# Reading a nanobody interface on a carbohydrate-binding domain

A tryptophan on one of the target's strands offers a broad aromatic face to a binder, with hydrophobic and acidic residues nearby. The target is a carbohydrate-binding domain-containing protein from Eubacteriales, possibly a single domain of it, and the binder is a 114-residue nanobody. All structures and outcomes here are computed, and no affinity is measured.

Target sequence: MEYQVHTIGTRAELPACPVFLIDHFQWTCRRRPAAWGRMGYLRDTGLCVELVCEERDPLRVYHNPQDPVCRDSALEAFFAFGDLPGEPVRNDGFYCNFELNANGAMYAKLGRGRKNRRPLTPEEYALCSPRAQLGAQSWSAELTVPEALLASQLGRAPFSPGGQFFCNFYKISESPDIEHYVSFSPVDSEKPNFHLPECFARAVLI

Starting nanobody: QVQLQESGGGLVQAGGSLRLSCAASGSLDGINLMGWYRQAPGKQREFVAISYSLTTFYAGSVKGRFTISRDNAKNTVYLQMNSLEPEDTAVYYCNVVIRSGNYWGQGTQVTVSA

Predicted starting complex, target first:
């Protein structure tokens, strides 16, 4: 899987970025919602991400920052980076994840390997500007992944012209009655686990 | 591979209507997103409309005037454009998104005269 990340001058240009489908249904799927998204690189800001799901009345019990929104209906964005530019990503390497429900509550962590990740600070969280919108037949989530945050964590610039990073996007609920797991890039795991950077798609900055 | 064939563009007076068609052929899995984008001279390509599953999405500038629809038996997407304005003048591109790729038509010119 590969995604071409367009550079945009304003957030209003995001709708012209390439669409990706979140359509690999994995493990137990009691629901099969249609989901998709767009991503662009906004100069001097970071990644702008919009995720959309055709799901009426999405489960949305959680309202607060860092609530476990994967137990609701959630849209998720994961990003991984090699230790040096051009290096392959590893499951024990640096990655971050951003998970939103239809209330716009976000759960987000970053760090090296699943066990060593920390939650975003309240200031870091606010820079992401997480939002959700409810429609009659669908809902959407959007966020910013701040370039300065990634640079501070990596000790290098995360984005350069023609450079690469790795990403995956998911639609999920762990609620038993509606349980489902859907990915943009297939996840090679016997049991449910989205925290596998080695399964992520290659993203190329254009 | 997916091949796209667009039709229905042309010249029309302001207030008029046109219907664009885009027929898709090739390796189309059961899940796809079909859409329309446009590009005016000297401007960036912009989103017009998307149809995916049971849901349609429109750019704010065309909502209420344009209608996207599909005939899944023919793998064809349509754009009904009503109440056309000179600002709608552009090359209109069909887009099909499947698991393996993002495919674009060659474009069809729509010209709206005052």
């Amino acid at each position: 899987m590969e995604y071409q990340v367009h550079t945009i001058g304003t957030r209003a240009e995001l709708p012209a970025c390439p669409v990706f489908l979140i359509d690999h249904f994995q493990w137990t799927c009691r629901r099969r919602p249609a989901a998709w998204g767009r991503m662009g690189y906004l100069r001097d800001t970071g990644l702008c991400v919009e995720l959309v799901c055709e799901e009426r009345d999405p489960l949305r019990v959680y309202h607060n920052p860092q609530d476990p929104v994967c137990r609701d209906s959630a849209l998720e964005a994961f990003f991984a980076f090699g230790d040096l530019p051009g290096e392959p990503v590893r499951n024990d390497g640096f990655y971050c994840n951003f998970e939103l429900n239809a209330n716009g509550a976000m759960y987000a962590k970053l760090g090296r390997g699943r066990k060593n990740r920390r939650p975003l600070t309240p200031e870091e969280y606010a820079l992401c500007s997480p939002r959700a919108q409810l429609g009659a037949q669908s809902w959407s989530a959007e966020l910013t992944v701040p370039e300065a945050l990634l640079a501070s964590q990596l000790g290098r610039a995360p984005f350069s012209p023609g450079g690469q990073f790795f990403c995956n996007f998911y639609k999920i609920s762990e609620s038993p009655d509606i349980e489902h797991y859907v990915s943009f890039s297939p996840v090679d795991s016997e049991k449910p686990n989205f925290h596998l950077p080695e399964c992520f798609a290659r993203a190329v900055l254009i | 591979q997916v091949q796209l064939q667009e039709s229905g563009g042309g010249l029309v007076q302001a207030g008029g209507s046109l219907r664009l068609s885009c027929a898709a052929s090739g390796s189309l899995d059961g899940i796809n997103l079909m859409g329309w984008y446009r590009q005016a001279p000297g401007k960036q390509r912009e989103f017009v409309a998307i149809s995916y599953s049971l849901t349609t999405f429109y750019a704010g500038s065309v909502k209420g005037r344009f209608t996207i629809s599909r005939d899944n038996a023919k793998n064809t997407v349509y754009l009904q454009m009503n109440s056309l304005e000179p600002e709608d003048t552009a090359v209109y591109y069909c887009n099909v998104v499947i698991r393996s790729g993002n495919y674009w038509g060659q474009g069809t010119q729509v010209t709206v005269s005052a």

Numbering runs sequentially along each chain, without an antibody numbering scheme. The tryptophan is the target's Trp36, and the nanobody's CDR1 and CDR2 loops gather around it. CDR2 also reaches the target's Glu54, while CDR3 lies along the target's stretch from Val19 to His24. Each variant is built from, and compared with, the best design so far, which we call the incumbent.

## The Trp36 face and the CDR3 contacts

We begin with tryptophan in place of Ile50 and leucine in place of Ser53, both in the binder's CDR2. Ile50 rests on the target's Trp36, and Ser53 hydrogen-bonds to its Glu54. The predicted binding verdict is that the design worsens. The variant cannot be placed reliably, so its contacts are unknown. A second indole may crowd Trp36, and leucine has no hydroxyl to offer the carboxylate.

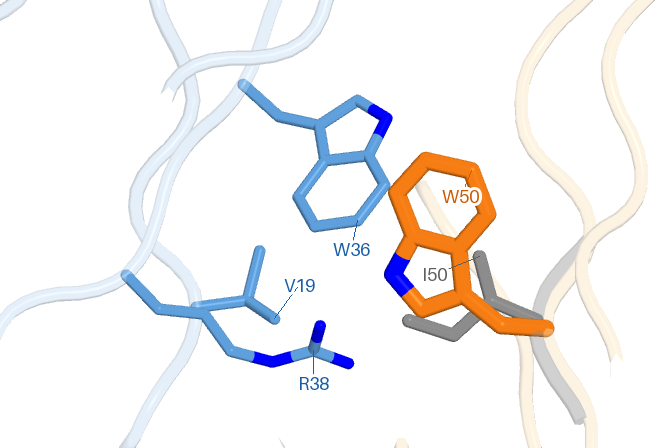
Tryptophan in place of Ile50, laid onto the earlier pose near Val19, Trp36 and Arg38, with the old side chain gray, the new one orange and target residues blue. Only one of the repeated predictions is pictured each time, with dashes for its possible hydrogen bonds; some don't hold up in repeat predictions, and the text doesn't count them.

In CDR3, consider tryptophan in place of Val97 and lysine in place of Arg99. Val97 sits against the target's Val19 and Leu21. Arg99 lies against the target's Asp23 and His24, forming a salt bridge with Asp23 and a hydrogen bond to its backbone. Relative to the incumbent, the pair is predicted to disfavor complex formation. No dependable pose emerges. Tryptophan may be too large, and lysine keeps the charge but lacks arginine's spread of hydrogen-bond donors.

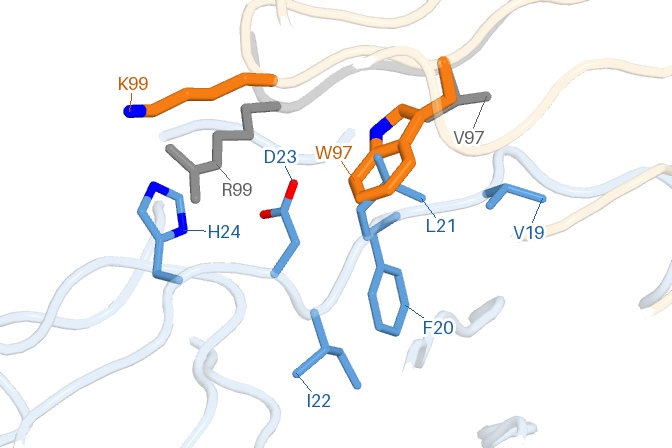
Tryptophan in place of Val97 and lysine in place of Arg99, overlaid on the earlier pose beside target residues Val19 to His24.

Another variant has isoleucine in place of Val97, over the target's Val19 and Leu21, and arginine in place of Asn102, which hydrogen-bonds to the Val19 backbone. Binding-wise, it is predicted to be impaired, and its placement is uncertain. A backbone partner has a fixed position, so arginine may overshoot it, though the isoleucine could equally be responsible.

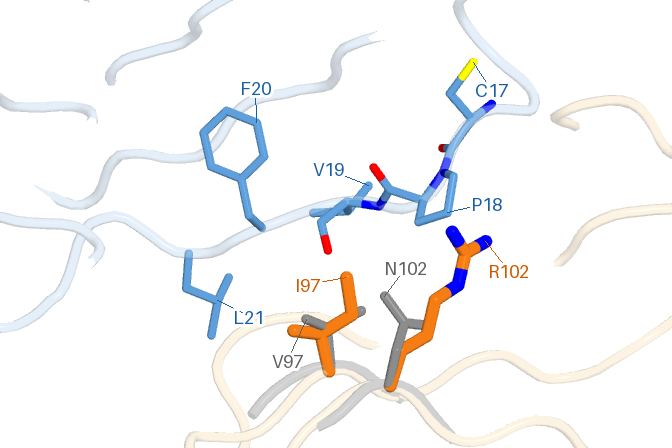
Isoleucine in place of Val97 and arginine in place of Asn102, overlaid on the earlier pose beside target residues Cys17 to Leu21.

## Around Leu21 and Glu54

Now take phenylalanine in place of Leu33 and tyrosine in place of Leu54. The binder's Leu33, in CDR1, touches the target's Leu21 and Trp36, while its Leu54 lies against the target's Glu54 and makes a backbone hydrogen bond with it. In the model, these replacements seem to diminish affinity. The complex is too uncertain to inspect, but either rigid ring might fit poorly where a leucine sat.

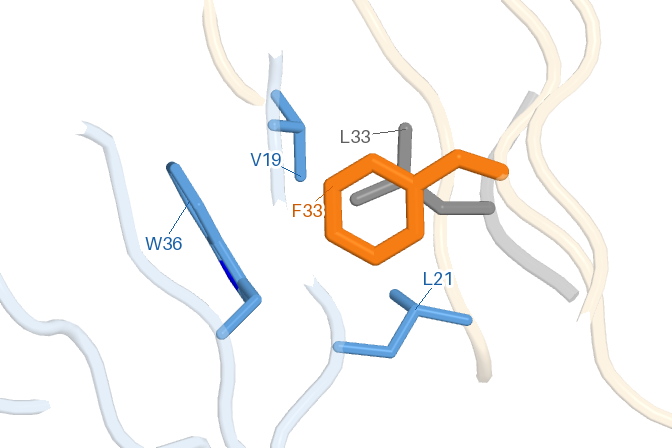
Phenylalanine in place of Leu33, with the target's Val19, Leu21 and Trp36.

The next variant puts phenylalanine in place of Leu54, beside the target's Glu54, and serine in place of Asn102, the partner of its Val19 backbone. After these replacements, the binder is expected to lose affinity relative to the incumbent. Its orientation is unresolved. Serine may be too short for the hydrogen bond, or a ring at binder position 54 may again be awkward.

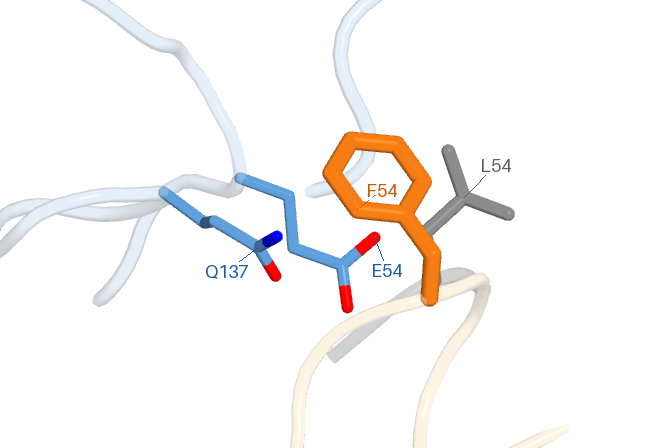
Phenylalanine in place of Leu54, with the target's Glu54 and Gln137.

Methionine in place of Leu33 comes with histidine in place of Ser53. The leucine touches the target's Leu21 and Trp36, and the serine bonds to its Glu54. The computed verdict is worse binding, with no trustworthy structure. Methionine is hydrophobic and histidine can donate a hydrogen bond, so shape may matter here as much as chemical class.

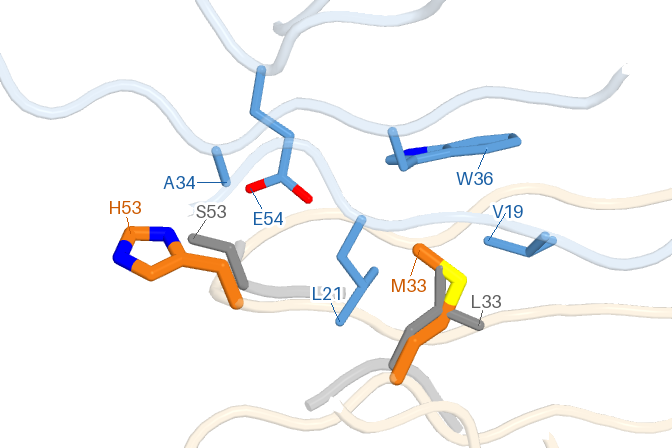
Methionine in place of Leu33 and histidine in place of Ser53, with the target's Val19, Leu21, Ala34, Trp36 and Glu54.

Next come isoleucine in place of Phe57, whose ring meets the target's Trp36 and Val52, and threonine in place of Arg99, the partner of its Asp23 and His24. Compared with the incumbent, the model disfavors this complex and settles on no clear arrangement. Losing an aromatic surface or a salt bridge could each account for that.

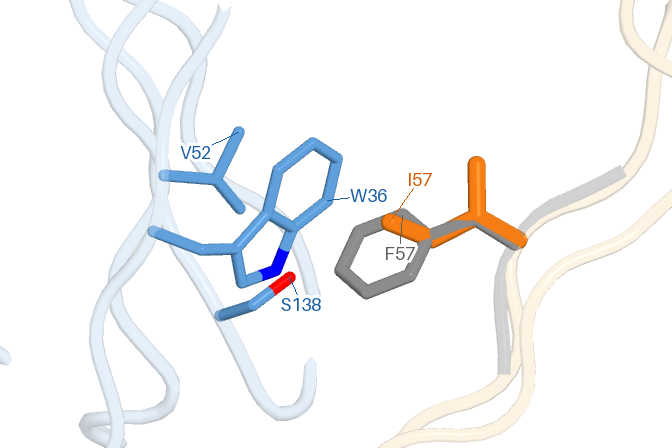
Isoleucine in place of Phe57, overlaid on the earlier pose near the target's Trp36, Val52 and Ser138.

A single replacement puts leucine in place of Thr55 in CDR2. The threonine touches the target's Glu54 and hydrogen-bonds to it, including through the backbone. In predicted binding, the variant is greatly improved, and it becomes the incumbent. Leu55 still lies against Glu54 but makes no hydrogen bond to it, and the binder's Tyr37 gains contact with the target's Ala16.

The replacement stands alone, so the credit is its own. Exposed hydrogen bonds compete with water and can be worth little, and nonpolar packing may suit this spot better. The new contact elsewhere also suggests that the nanobody settles a little differently.

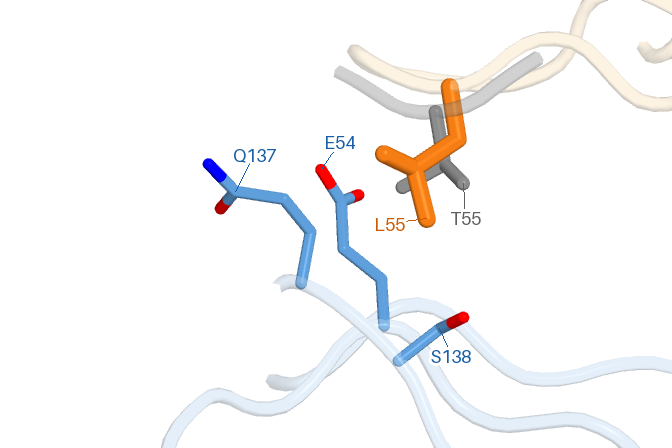
Leucine in place of Thr55, with the target's Glu54, Gln137 and Ser138.

## The acidic residues and the hydrophobic strip

With Leu55 carried forward, we try threonine in place of Ser53 and tyrosine in place of Arg99. The old residues bond to the target's Glu54 and Asp23, respectively. The pair is predicted to diminish affinity sharply, and the binding mode is undetermined. Threonine keeps a hydroxyl, whereas tyrosine gives up the charge, making position 99 the likelier cause.

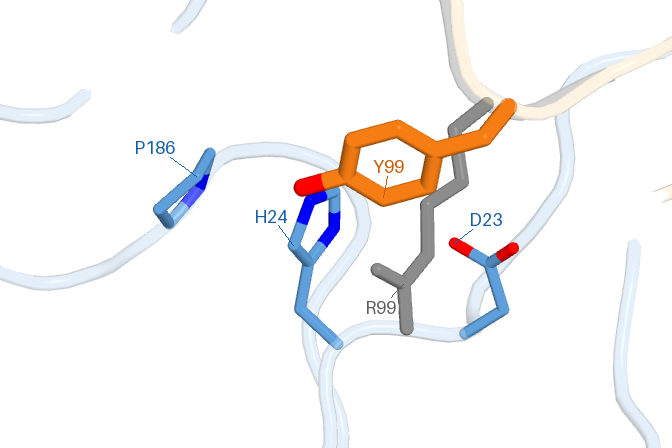
Tyrosine in place of Arg99, overlaid on the earlier pose near the target's Asp23, His24 and Pro186.

Phenylalanine in place of Leu33 is now paired with isoleucine in place of Val97. Both old residues touch the target's Val19 and Leu21, and Leu33 also meets its Trp36. After this change, the binder is expected to show a large loss in affinity. No credible pose is found. Both replacements add bulk over the same patch, which may already be full.

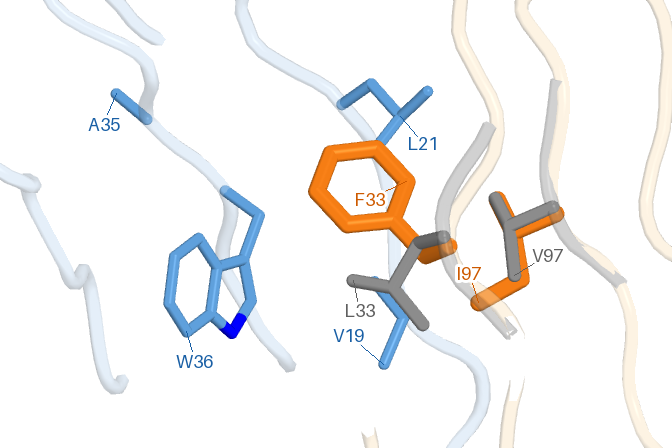
Phenylalanine in place of Leu33 and isoleucine in place of Val97, overlaid on the earlier pose near the target's Val19, Leu21, Ala35 and Trp36.

Consider isoleucine in place of Phe57, which covers the target's Trp36 and Val52, with phenylalanine in place of Asn102, which bonds to its Val19 backbone. The predicted verdict is much worse binding, and the nanobody's position is unclear. A phenyl ring cannot replace an amide's hydrogen bond, and isoleucine probably covers less of Trp36.

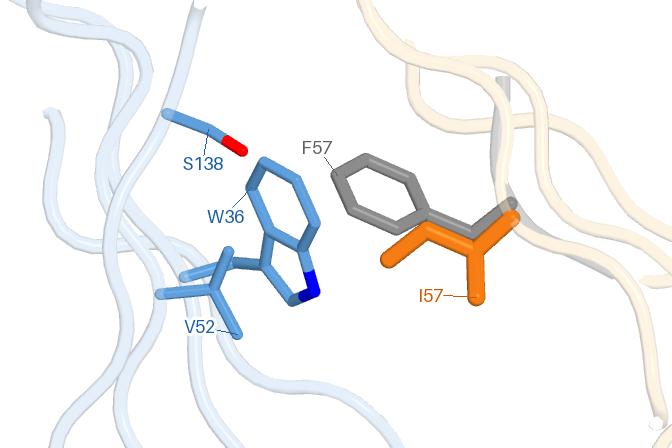
Isoleucine in place of Phe57, set on the earlier pose with the target's Trp36, Val52 and Ser138.

Lysine in place of Leu55, which rests on the target's Glu54, accompanies asparagine in place of Arg99, which pairs with its Asp23. Relative to the incumbent, the modelled complex is strongly disfavored, with no reliable geometry. Any attraction between lysine and Glu54 apparently fails to offset removing the leucine and the arginine.

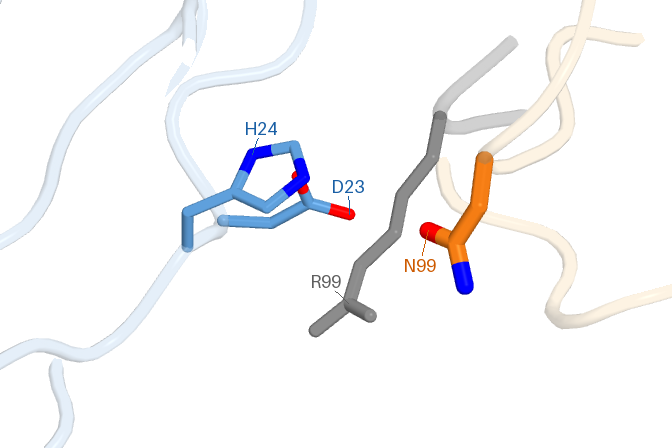
Asparagine in place of Arg99, overlaid on the earlier pose near the target's Asp23 and His24.

## Ala34 and the flanks of Trp36

This variant has leucine in place of Ile31 in CDR1 and phenylalanine in place of Tyr52 in CDR2. Ile31 only grazes the target's Leu21 and Asp23, while Tyr52 lies on its Leu21, Ala34 and Trp36. Binding-wise, the prediction is greatly improved, and both replacements enter the incumbent.

Leu31 now meets the target's Ala34, and Phe52 keeps the tyrosine's partners while adding Ala35. Meanwhile the binder's Leu33 loses contact with Leu21, and its Leu54 stops packing against the target's Glu54. Dropping the hydroxyl may let the ring settle into nonpolar surroundings, and leucine's branching may suit Ala34. We cannot divide the credit.

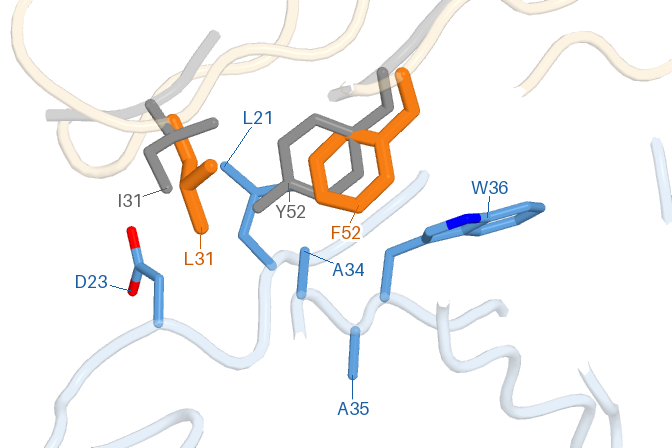
Phenylalanine in place of Tyr52 and leucine in place of Ile31, with the target's Leu21, Asp23, Ala34, Ala35 and Trp36.

Methionine in place of Val97 changes only the binder residue that sits on the target's Val19 and Leu21 in CDR3. It is predicted to diminish affinity greatly and leaves the pose in doubt. Here the loss belongs to one position. Together with the tryptophan and isoleucine variants, it suggests room for little more than valine.

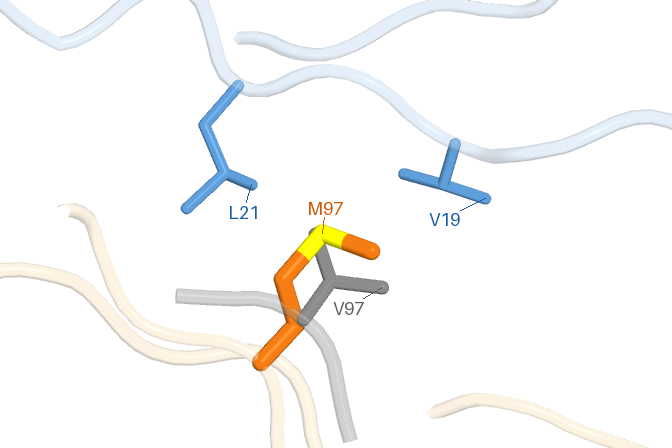
Methionine in place of Val97, with the target's Val19 and Leu21.

Now take methionine in place of Phe57, the ring on the target's Trp36 and Val52, and aspartate in place of Asn102, the partner of its Val19 backbone. After these replacements, the computed affinity falls below the incumbent's. Met57 keeps Trp36 but loses Val52. Asp102 loses the hydrogen bond and merely brushes the target's Pro18, plausibly because a carboxylate cannot donate to a backbone carbonyl. The binder's Leu54 regains its packing on the target's Glu54, apparently without making up the difference.

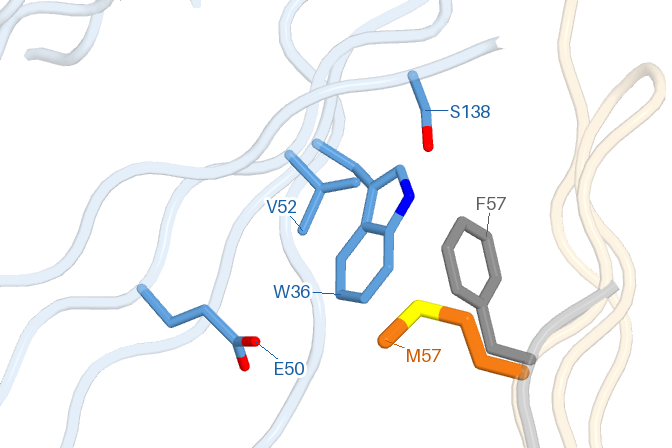
Methionine in place of Phe57, with the target's Trp36, Glu50, Val52 and Ser138.

## From Glu54 across to Asp23

In CDR2, we put arginine in place of Ser53 and valine in place of Leu54. The serine hydrogen-bonds to the target's Glu54, and the leucine now holds it only by a backbone hydrogen bond. The predicted verdict is improved binding, and this variant takes over as incumbent.

Arg53 forms a salt bridge with Glu54 and lies against both it and the target's Ala34. Val54 keeps the backbone bond and restores packing, while the binder's Leu31 gains the target's Asp23. Arginine offers a reach and full charge that leucine, histidine and threonine lack, though the compact valine may contribute too.

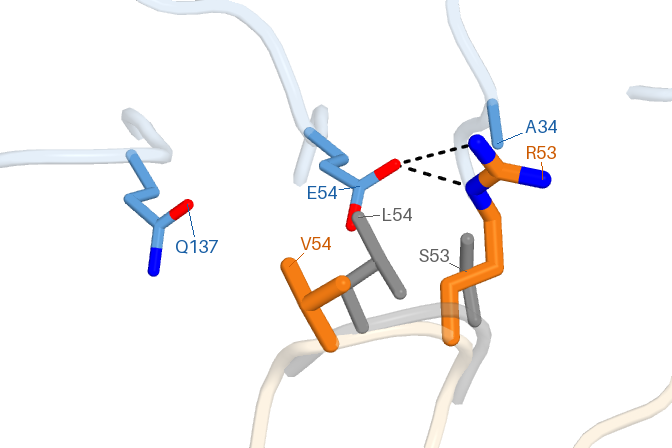
Arginine in place of Ser53 and valine in place of Leu54, with the target's Ala34, Glu54 and Gln137.

Glycine in place of Leu33 is combined with threonine in place of Arg99. Leu33 now touches the target's Val19 and Trp36, and Arg99 still engages its Asp23 and His24. Against the incumbent, the pair is predicted to disfavor complex formation heavily, and no convincing placement results. Glycine probably leaves a cavity, and threonine cannot form the salt bridge.

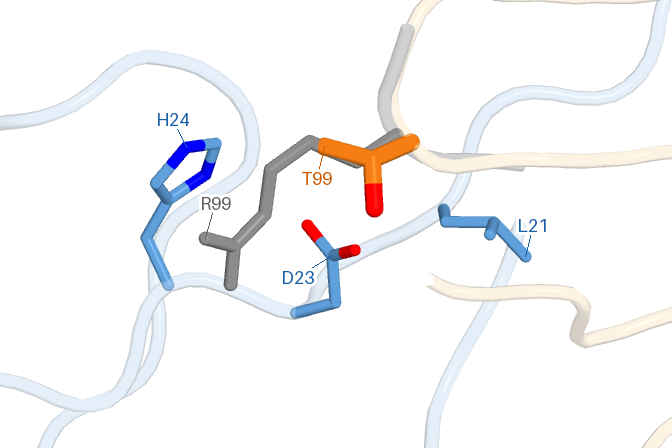
Threonine in place of Arg99, overlaid on the earlier pose near the target's Leu21, Asp23 and His24.

Consider leucine in place of Val97, over the target's Val19 and Leu21, and leucine in place of Arg99, beside its Asp23 and His24. Predicted binding is severely impaired, and the contacts cannot be read. The likely causes are familiar: extra bulk at position 97 and no charge to meet Asp23.

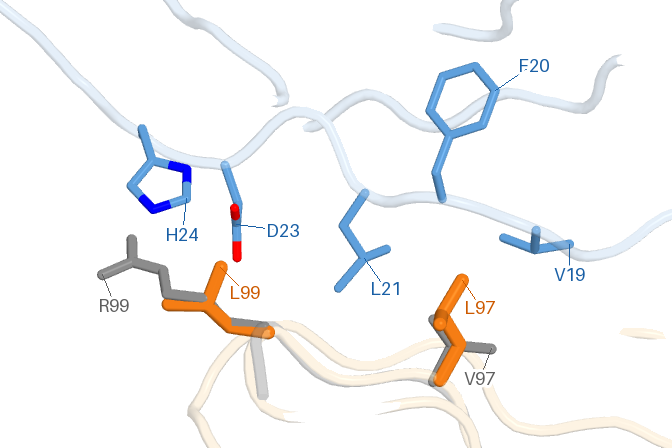
Leucine in place of both Arg99 and Val97, overlaid on the earlier pose near the target's Val19, Phe20, Leu21, Asp23 and His24.

## What the target asks of a binder

The best design overall carries Leu31, Phe52, Arg53, Val54 and Leu55. It is predicted to bind far better than the starting nanobody, and its interface is modelled with confidence.

Final nanobody: QVQLQESGGGLVQAGGSLRLSCAASGSLDGLNLMGWYRQAPGKQREFVAISFRVLTFYAGSVKGRFTISRDNAKNTVYLQMNSLEPEDTAVYYCNVVIRSGNYWGQGTQVTVSA

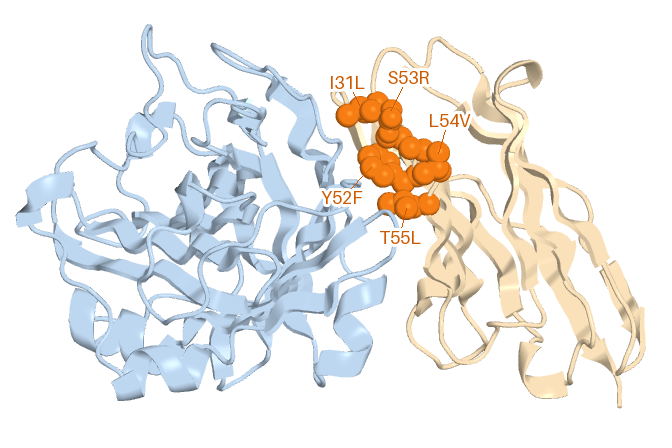
The whole final complex, with the target pale blue, the binder pale orange and the side chains that differ from the start as orange spheres.

The predictions favor a nonpolar cover for the target's Trp36, supplied by the binder's Leu33, Ile50, Phe52 and Phe57. Around it, the binder's Leu31 meets the target's Asp23, Phe25 and Ala34, and the framework's Phe47, which is never varied, rests on the target's Pro15.

At the target's Glu54, they favor arginine at binder position 53 with aliphatic neighbors: valine at 54, and leucine at 55, which in the final model also reaches the target's Gln137 and Ser138. In CDR3, they favor a small valine at 97 over the target's Val19 and Leu21, arginine at 99 for its Asp23, and asparagine at 102 for its Val19 backbone.

The predictions argue against enlarging Val97, replacing Leu33, Arg99 or Asn102, removing the ring at 57, or adding one at binder positions 50 or 54. Only the Val97 warning rests on a lone replacement. The others come from pairs and are less certain.